Reading a nanobody interface one mutation at a time: a YdhR family protein from Mycobacteriales

The target is a YdhR family protein from Mycobacteriales, and the sequence used here may be a single domain of it. The binder is a nanobody, a single antibody domain that reaches its target mainly through three loops, CDR1, CDR2 and CDR3. Residues are numbered straight along each chain as shown.

Target sequence: MHAQLITYKPAGIDNDRYAAEFIEPFTEYFAGLDTLVTKVWFGSPDTPVHGGFYVWQNKEAMDAFMSSDAAKDIMSREYITELTSQDWPVNVPSSIRSRGLSEANAV

Starting nanobody: QVQLVESGGGLVQPGGRLRLSCAASGFTFSTAYMQWYRQSPGTERELVAAIGKDGGYTDYGDSVKGRFTISRDNAKTTVYLEMNSLKPEDTATYYCSAYSGGTEYWGRGTQVTVSS

The site on the target combines a helix, running through Met66, Asp69, Lys72, Asp73, Met75 and Ser76, with the loop that follows it, from Arg77 to Leu83, and the start of a strand at Thr84 and Ser85. It offers greasy methionines, a mix of charges, and exposed backbone in the loop.

The starting nanobody meets the helix with Tyr33 from CDR1 and Tyr99 and Glu104 from CDR3. Glu104 forms a salt bridge with target Lys72, though it also sits near the like-charged Asp69. From CDR2, Lys53 and Asp54 hydrogen-bond to the loop's backbone, while Tyr57 covers Met66, Met75, Leu83 and Ser85. Thr31, in CDR1, rests against Glu78.

All the structures and outcomes below are computed; no experiment has tested them. Each round mutates the incumbent, the best design so far, and a mutation is kept only if the prediction improves.

Problem: The first round tries Y99F. The incumbent's Tyr99 lies against target Lys72 and Asp73, and the mutation removes only its hydroxyl. Would the Y99F variant hurt the binder's grip on the target?

Solution: No, predicted binding holds steady, and the incumbent stays as it is. Phe99 still covers Lys72 and Asp73 and also touches Asp69. The likely reading is that the ring does most of the work here and the hydroxyl adds little.

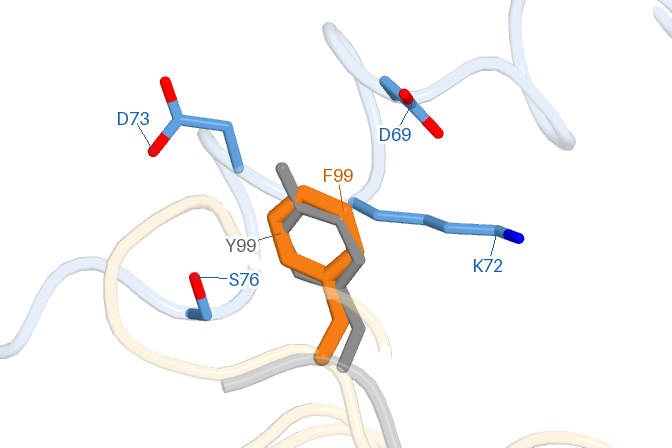
Y99F in close-up, with the old side chain in gray, the new one in orange and target residues Asp69, Lys72, Asp73 and Ser76 in blue. These views use one predicted model apiece and draw its polar contacts as dashes; the text follows the consensus of the predictions, so the two can differ.

Problem: Next comes Y33R. Tyr33 of the binder packs against target Lys72 and Met75, and arginine would swap its ring for a long, positively charged chain. Answer with up, down, or flat: how does the Y33R variant affect binding?

Solution: Down, and by a large margin in the prediction. The incumbent keeps Tyr33. The model finds no dependable position for Arg33, so no new contacts can be read. Placing a positive charge near Lys72 probably invites repulsion.

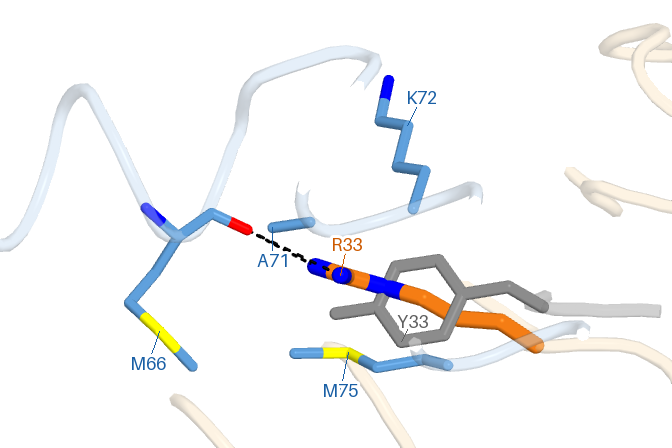
Y33R in close-up, with target residues Met66, Ala71, Lys72 and Met75.

Problem: This round makes two mutations, Y57W and Y99A. Tyr57 covers Met66, Met75, Leu83 and Ser85 on the target, while Tyr99 covers Lys72 and Asp73. One ring grows and the other disappears. Tell me if Y57W with Y99A compromises binding.

Solution: Yes, binding is predicted to be badly compromised, and both mutations are dropped. Neither new side chain is placed reliably. Loss of the ring at 99 is a plausible contributor, but the pair was tested together, so the blame can't be divided.

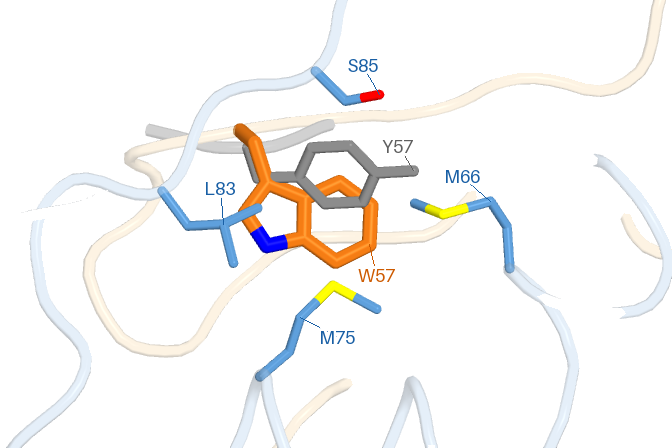
Y57W laid onto the earlier design's pose, beside target residues Met66, Met75, Leu83 and Ser85.

Problem: Another pair follows, K53R and Y57F. Lys53 hydrogen-bonds to the backbone of target Arg77 and Ile80 and lies against Glu78; Tyr57 covers the Met66, Met75, Leu83 and Ser85 patch. Both mutations look conservative, one keeping the charge and the other the ring. Report the expected binding outcome of K53R with Y57F relative to the incumbent.

Solution: Likely impaired, and severely, so the incumbent stands. The model offers no trustworthy placement for either residue. Arginine is bulkier than lysine and phenylalanine lacks tyrosine's hydroxyl; either difference might matter, and this round can't say which.

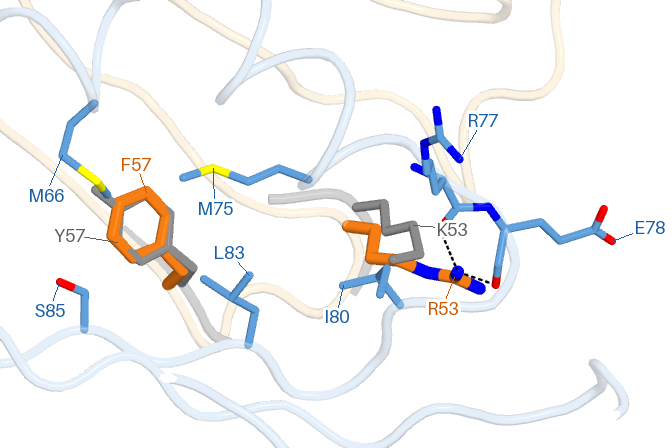
K53R and Y57F in close-up, with target residues Met66, Met75, Arg77, Glu78, Ile80, Leu83 and Ser85.

Problem: D54N changes a single group. The binder's Asp54 hydrogen-bonds to the backbone of target Glu82, and asparagine has nearly the same shape without the negative charge. Is the D54N variant predicted to strengthen or weaken binding to the target?

Solution: It is predicted to weaken it, plainly, and Asp54 stays. The position of Asn54 is uncertain, so the fate of the hydrogen bond is unknown. Since size barely changes, the lost charge is the likeliest cause.

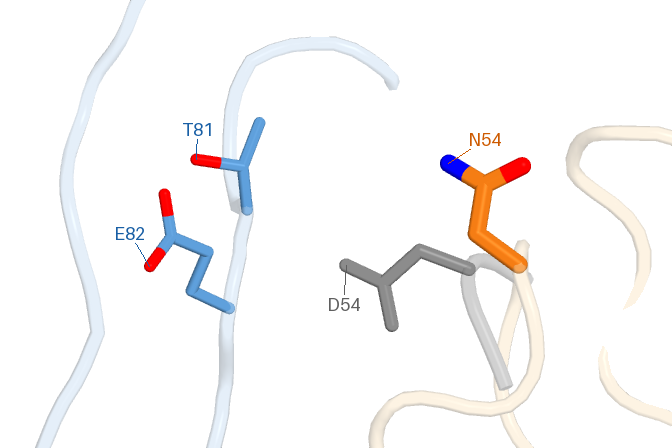
D54N in close-up, with target residues Thr81 and Glu82.

Problem: Now Q35W, at a CDR1 position that makes only slight contact with target Lys72. Tryptophan is far larger than glutamine and mostly greasy. Hypothetically, would Q35W make this binder worse at binding the target or better?

Solution: Worse, according to the prediction, and the incumbent keeps Gln35. Trp35 has no clear place in the model. A likely problem is bulk, with a large ring system forced into a spot that held a smaller polar side chain.

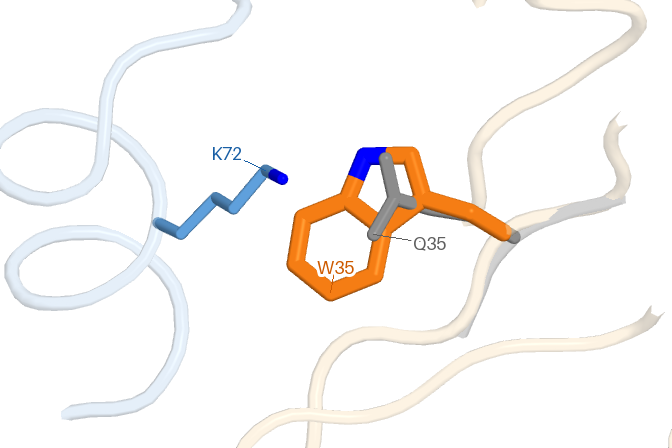
Q35W laid onto the earlier design's pose, beside target residue Lys72.

Problem: D54G and Y57F arrive together. Asp54 bonds to the backbone of target Glu82, and Tyr57 covers Met66, Met75, Leu83 and Ser85. Glycine removes the first side chain altogether; phenylalanine trims a hydroxyl from the second. Would the D54G and Y57F variant hurt the binder's grip on the target?

Solution: Yes, the model expects weaker binding, and neither mutation is carried forward. Both residues are poorly defined in the prediction. Glycine has no side chain with which to make Asp54's hydrogen bond, which probably costs something, but the share due to Y57F remains unknown.

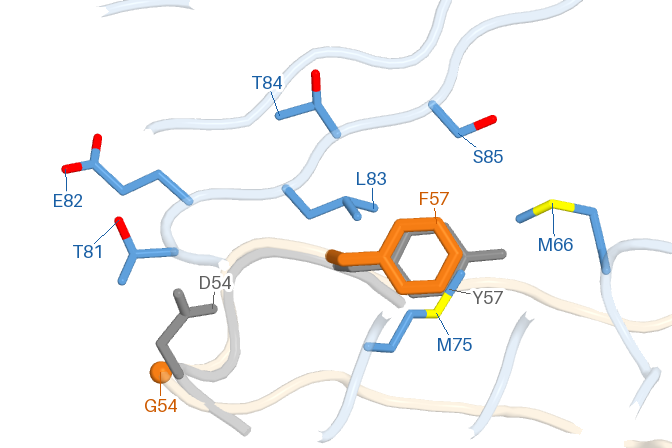
D54G and Y57F in close-up, with target residues Met66, Met75, Thr81, Glu82, Leu83, Thr84 and Ser85.

Problem: D54K reverses the charge at the same position. Asp54 bonds to Glu82's backbone, but Glu82 also has an acidic side chain that a lysine could in principle attract. Answer with up, down, or flat: how does the D54K variant affect binding?

Solution: Down, with a large predicted loss, and Asp54 remains. Lys54 can't be located with any confidence. Any attraction to Glu82 evidently doesn't make up for losing the short acidic group, which seems to be what this position needs.

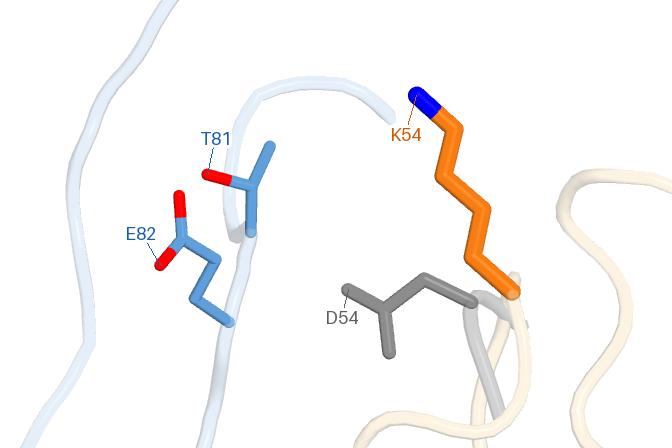
D54K in close-up, with target residues Thr81 and Glu82.

Problem: Y33M returns to CDR1, where Tyr33 touches target Lys72 and Met75. Methionine is uncharged, flexible and greasy, so it could suit a methionine neighbor. Tell me if Y33M compromises binding.

Solution: Yes, binding is predicted to be weaker, and Tyr33 is retained. The model leaves Met33's position unsettled. Greasiness alone doesn't appear to replace the tyrosine, perhaps because its broad aromatic ring is missing.

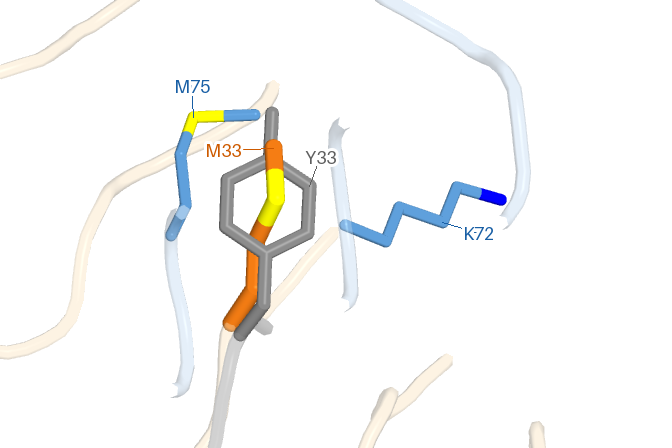
Y33M in close-up, with target residues Lys72 and Met75.

Problem: Y99I tests CDR3 again. Tyr99 rests on target Lys72 and Asp73, and isoleucine offers a branched, greasy side chain with no ring. Report the expected binding outcome of Y99I relative to the incumbent.

Solution: Likely impaired, by a wide margin, so the incumbent is unchanged. Ile99 has no well-defined pose. Set beside Y99F, which held steady, this suggests that the aromatic ring matters here more than greasiness in general.

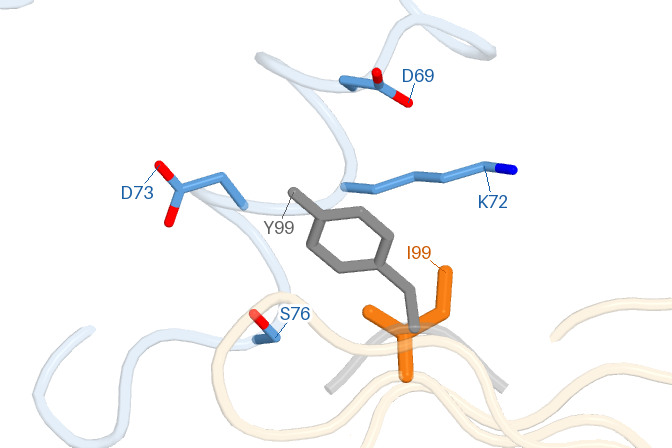
Y99I in close-up, with target residues Asp69, Lys72, Asp73 and Ser76.

Problem: Y57M and Y99W are made together. Tyr57 covers Met66, Met75, Leu83 and Ser85; Tyr99 covers Lys72 and Asp73. The first mutation gives up a ring, and the second enlarges one. Is the Y57M and Y99W variant predicted to strengthen or weaken binding to the target?

Solution: It is predicted to weaken it greatly, and both mutations are discarded. Neither side chain is confidently placed. Losing the ring at 57 and crowding at 99 are both possible causes, and the round doesn't separate them.

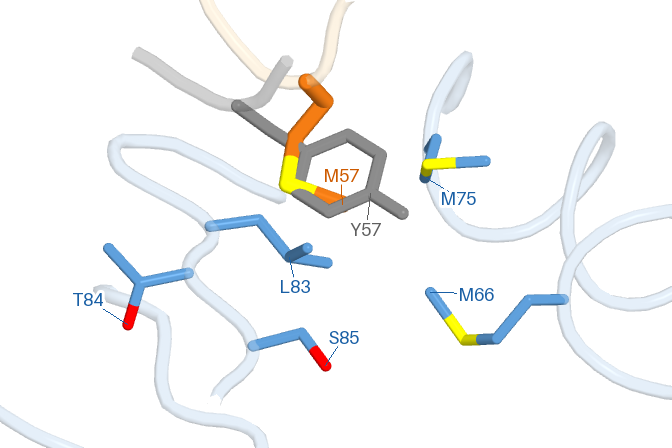
Y57M in close-up, with target residues Met66, Met75, Leu83, Thr84 and Ser85.

Problem: G52S moves to a CDR2 residue with no lasting contact with the target. Serine adds a small polar side chain where glycine has none. Hypothetically, would G52S make this binder worse at binding the target or better?

Solution: Better, in the prediction, and Ser52 joins the incumbent. Yet Ser52 makes no lasting contact either, so the contacts don't explain the gain. Serine is less flexible than glycine, and a steadier loop is one possibility.

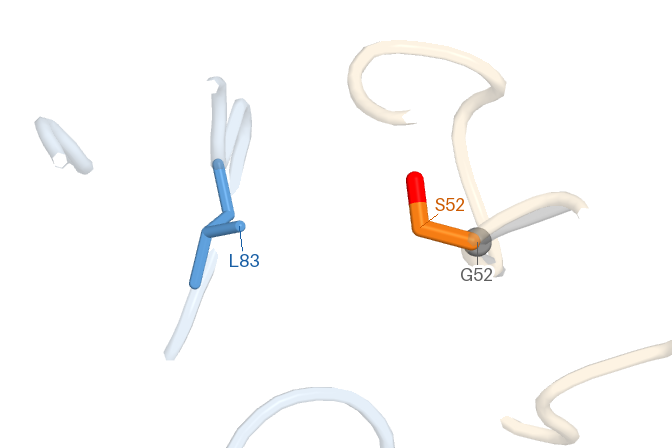
G52S in close-up, with target residue Leu83.

Problem: K53L is tried on the incumbent with Ser52. Lys53 hydrogen-bonds to the backbone of target Arg77 and Ile80, and leucine is greasy and can't form such bonds through its side chain. Would the K53L variant hurt the binder's grip on the target?

Solution: Yes, it is predicted to weaken binding, and Lys53 stays. Leu53 only grazes Met75, Arg77 and Ile80. The missing hydrogen bonds are the likely cost.

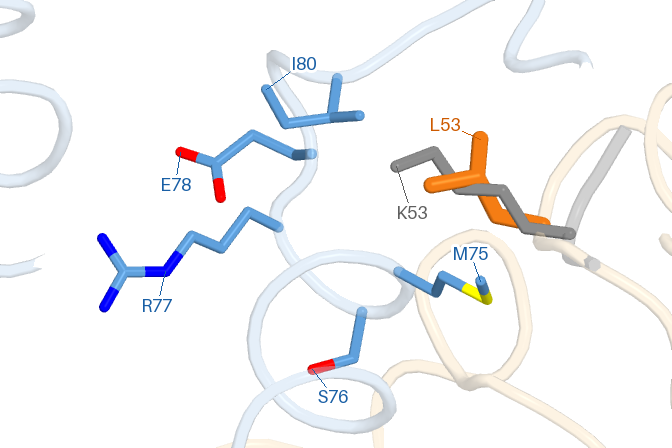
K53L in close-up, with target residues Met75, Ser76, Arg77, Glu78 and Ile80.

Problem: T31L and G56Q come as a pair. Thr31, in CDR1, lies against target Glu78, while Gly56, in CDR2, makes only passing contact with Leu83 and Thr84. Both mutations add side-chain bulk. Answer with up, down, or flat: how does the T31L and G56Q variant affect binding?

Solution: Up, according to the model, and both mutations are carried forward. Leu31 keeps its contact with Glu78, and Gln56 now rests on Glu82. The added reach at 56 may help, though the round doesn't show how much each mutation contributes.

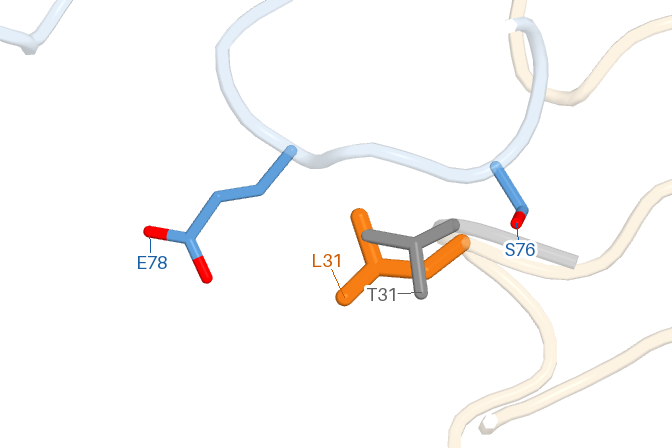
T31L in close-up, with target residues Ser76 and Glu78.

Problem: Q56F follows at the position just changed. Gln56 lies against target Glu82, and phenylalanine replaces its polar end with an aromatic ring. Tell me if Q56F compromises binding.

Solution: It doesn't; it is predicted to strengthen it, and Phe56 enters the incumbent. The ring keeps the contact with Glu82 and adds one with Thr84. That wider coverage is the probable source of the gain.

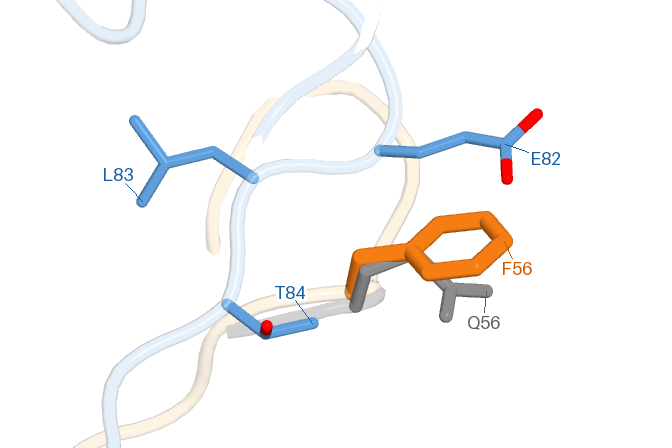
Q56F in close-up, with target residues Glu82, Leu83 and Thr84.

Problem: Y33L probes Tyr33 in the improved design, where it still touches target Lys72 and Met75. Leucine is smaller and greasy, with no ring or hydroxyl. Report the expected binding outcome of Y33L relative to the incumbent.

Solution: Likely impaired, and Tyr33 is kept. Leu33 still touches Lys72 and Met75, and Tyr99 gains Ser76, but the hydrogen bond between the binder's Gln35 and Lys72 is lost. That loss may contribute, as may the missing ring.

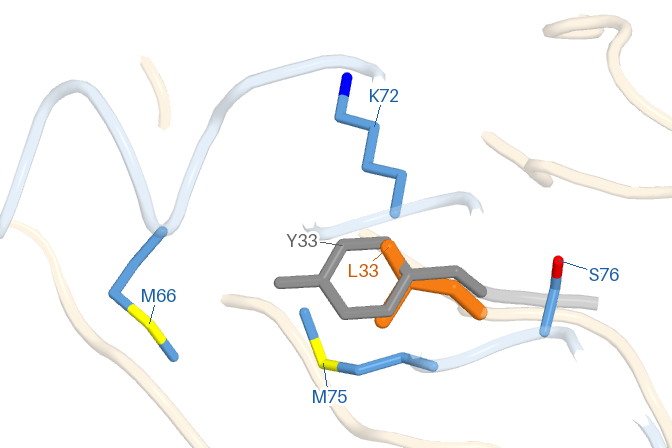
Y33L in close-up, with target residues Met66, Lys72, Met75 and Ser76.

Problem: K53L is tried again, now on the incumbent with Leu31, Ser52 and Phe56. Here Lys53 hydrogen-bonds to the backbone of three target residues, Met75, Arg77 and Ile80. Is the K53L variant predicted to strengthen or weaken binding to the target?

Solution: It is predicted to weaken it, this time by a large margin, and Lys53 stays. Leu53 touches Ser76 instead. Tyr37 gains a hydrogen bond to Lys72 and Glu104 packs against it, while Gln35 loses its own bond there. These gains apparently don't repay the lost backbone bonds.

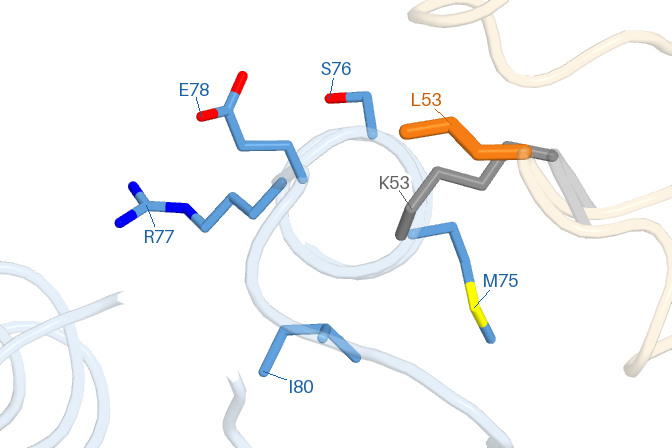
K53L in close-up on the later design, with target residues Met75, Ser76, Arg77, Glu78 and Ile80.

Problem: K53Q and F56Y are made together. Lys53 bonds to the backbone of Met75, Arg77 and Ile80; Phe56 covers Glu82 and Thr84. Glutamine can still hydrogen-bond but has no charge, and tyrosine adds a hydroxyl to the ring. Hypothetically, would K53Q with F56Y make this binder worse at binding the target or better?

Solution: Worse, the model predicts, and neither mutation is kept. Gln53's side chain still bonds to the backbone of Arg77 and Ile80, its own backbone bonds with that of Met75, and it touches Ser76. Tyr56 keeps Glu82 but loses Thr84, and Gln35 again loses its bond to Lys72. The lost contacts may explain the drop, but not which mutation causes it.

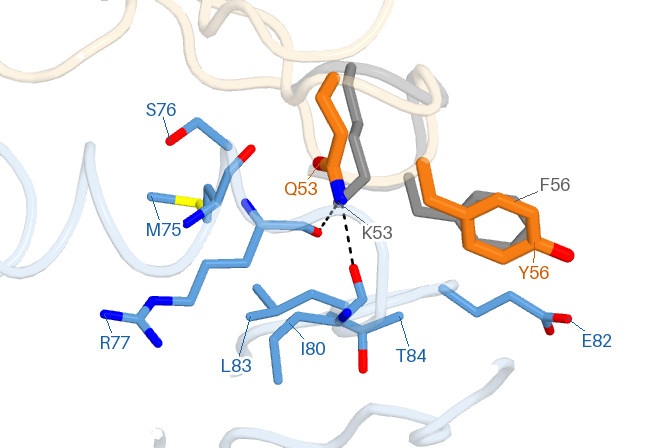
K53Q and F56Y in close-up, with target residues Met75, Ser76, Arg77, Ile80, Glu82, Leu83 and Thr84.

The best design overall is therefore the incumbent that entered this last round. It carries T31L, G52S and, by way of glutamine, G56F, and it is predicted to bind far better than the starting nanobody.

Final nanobody: QVQLVESGGGLVQPGGRLRLSCAASGFTFSLAYMQWYRQSPGTERELVAAISKDGFYTDYGDSVKGRFTISRDNAKTTVYLEMNSLKPEDTATYYCSAYSGGTEYWGRGTQVTVSS

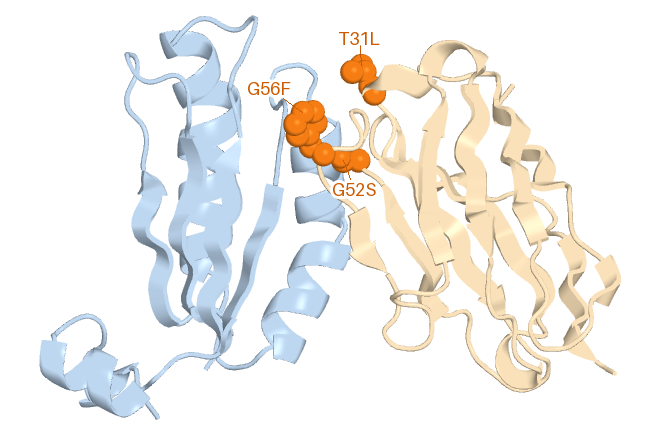
The whole final complex, with the target in pale blue, the binder in pale orange and the side chains that differ from the start as orange spheres.

What does this target want from a binder? Against the helix, the predictions favor aromatic side chains. Position 33 should stay tyrosine: arginine, methionine and leucine all fare worse. Position 99 wants a ring, with tyrosine and phenylalanine about equal and isoleucine much worse; tryptophan was tried only alongside another mutation. Tyr57 covers the greasy patch around Met66, Met75 and Leu83 and is best left alone, though every change there came with a second one, so its own importance is unproven.

Against the loop, the predictions favor side chains that bond to exposed backbone. Position 53 wants lysine: leucine fails twice, while arginine and glutamine fail only in pairs. Position 54 wants a short, acidic aspartate, since both asparagine and lysine weaken the prediction. At 56, a ring that reaches Glu82 and Thr84 looks best, with phenylalanine ahead of glutamine. Leucine at 31 is compatible with a better design, though its own effect was never isolated, and serine at 52 helps for reasons the contacts don't show.

The things to avoid are extra positive charge beside Lys72, a bulky tryptophan at 35, and greasy replacements for the polar residues that hold the loop. Gln35 and Glu104 both engage Lys72 in the final model, so they are sensible residues to preserve.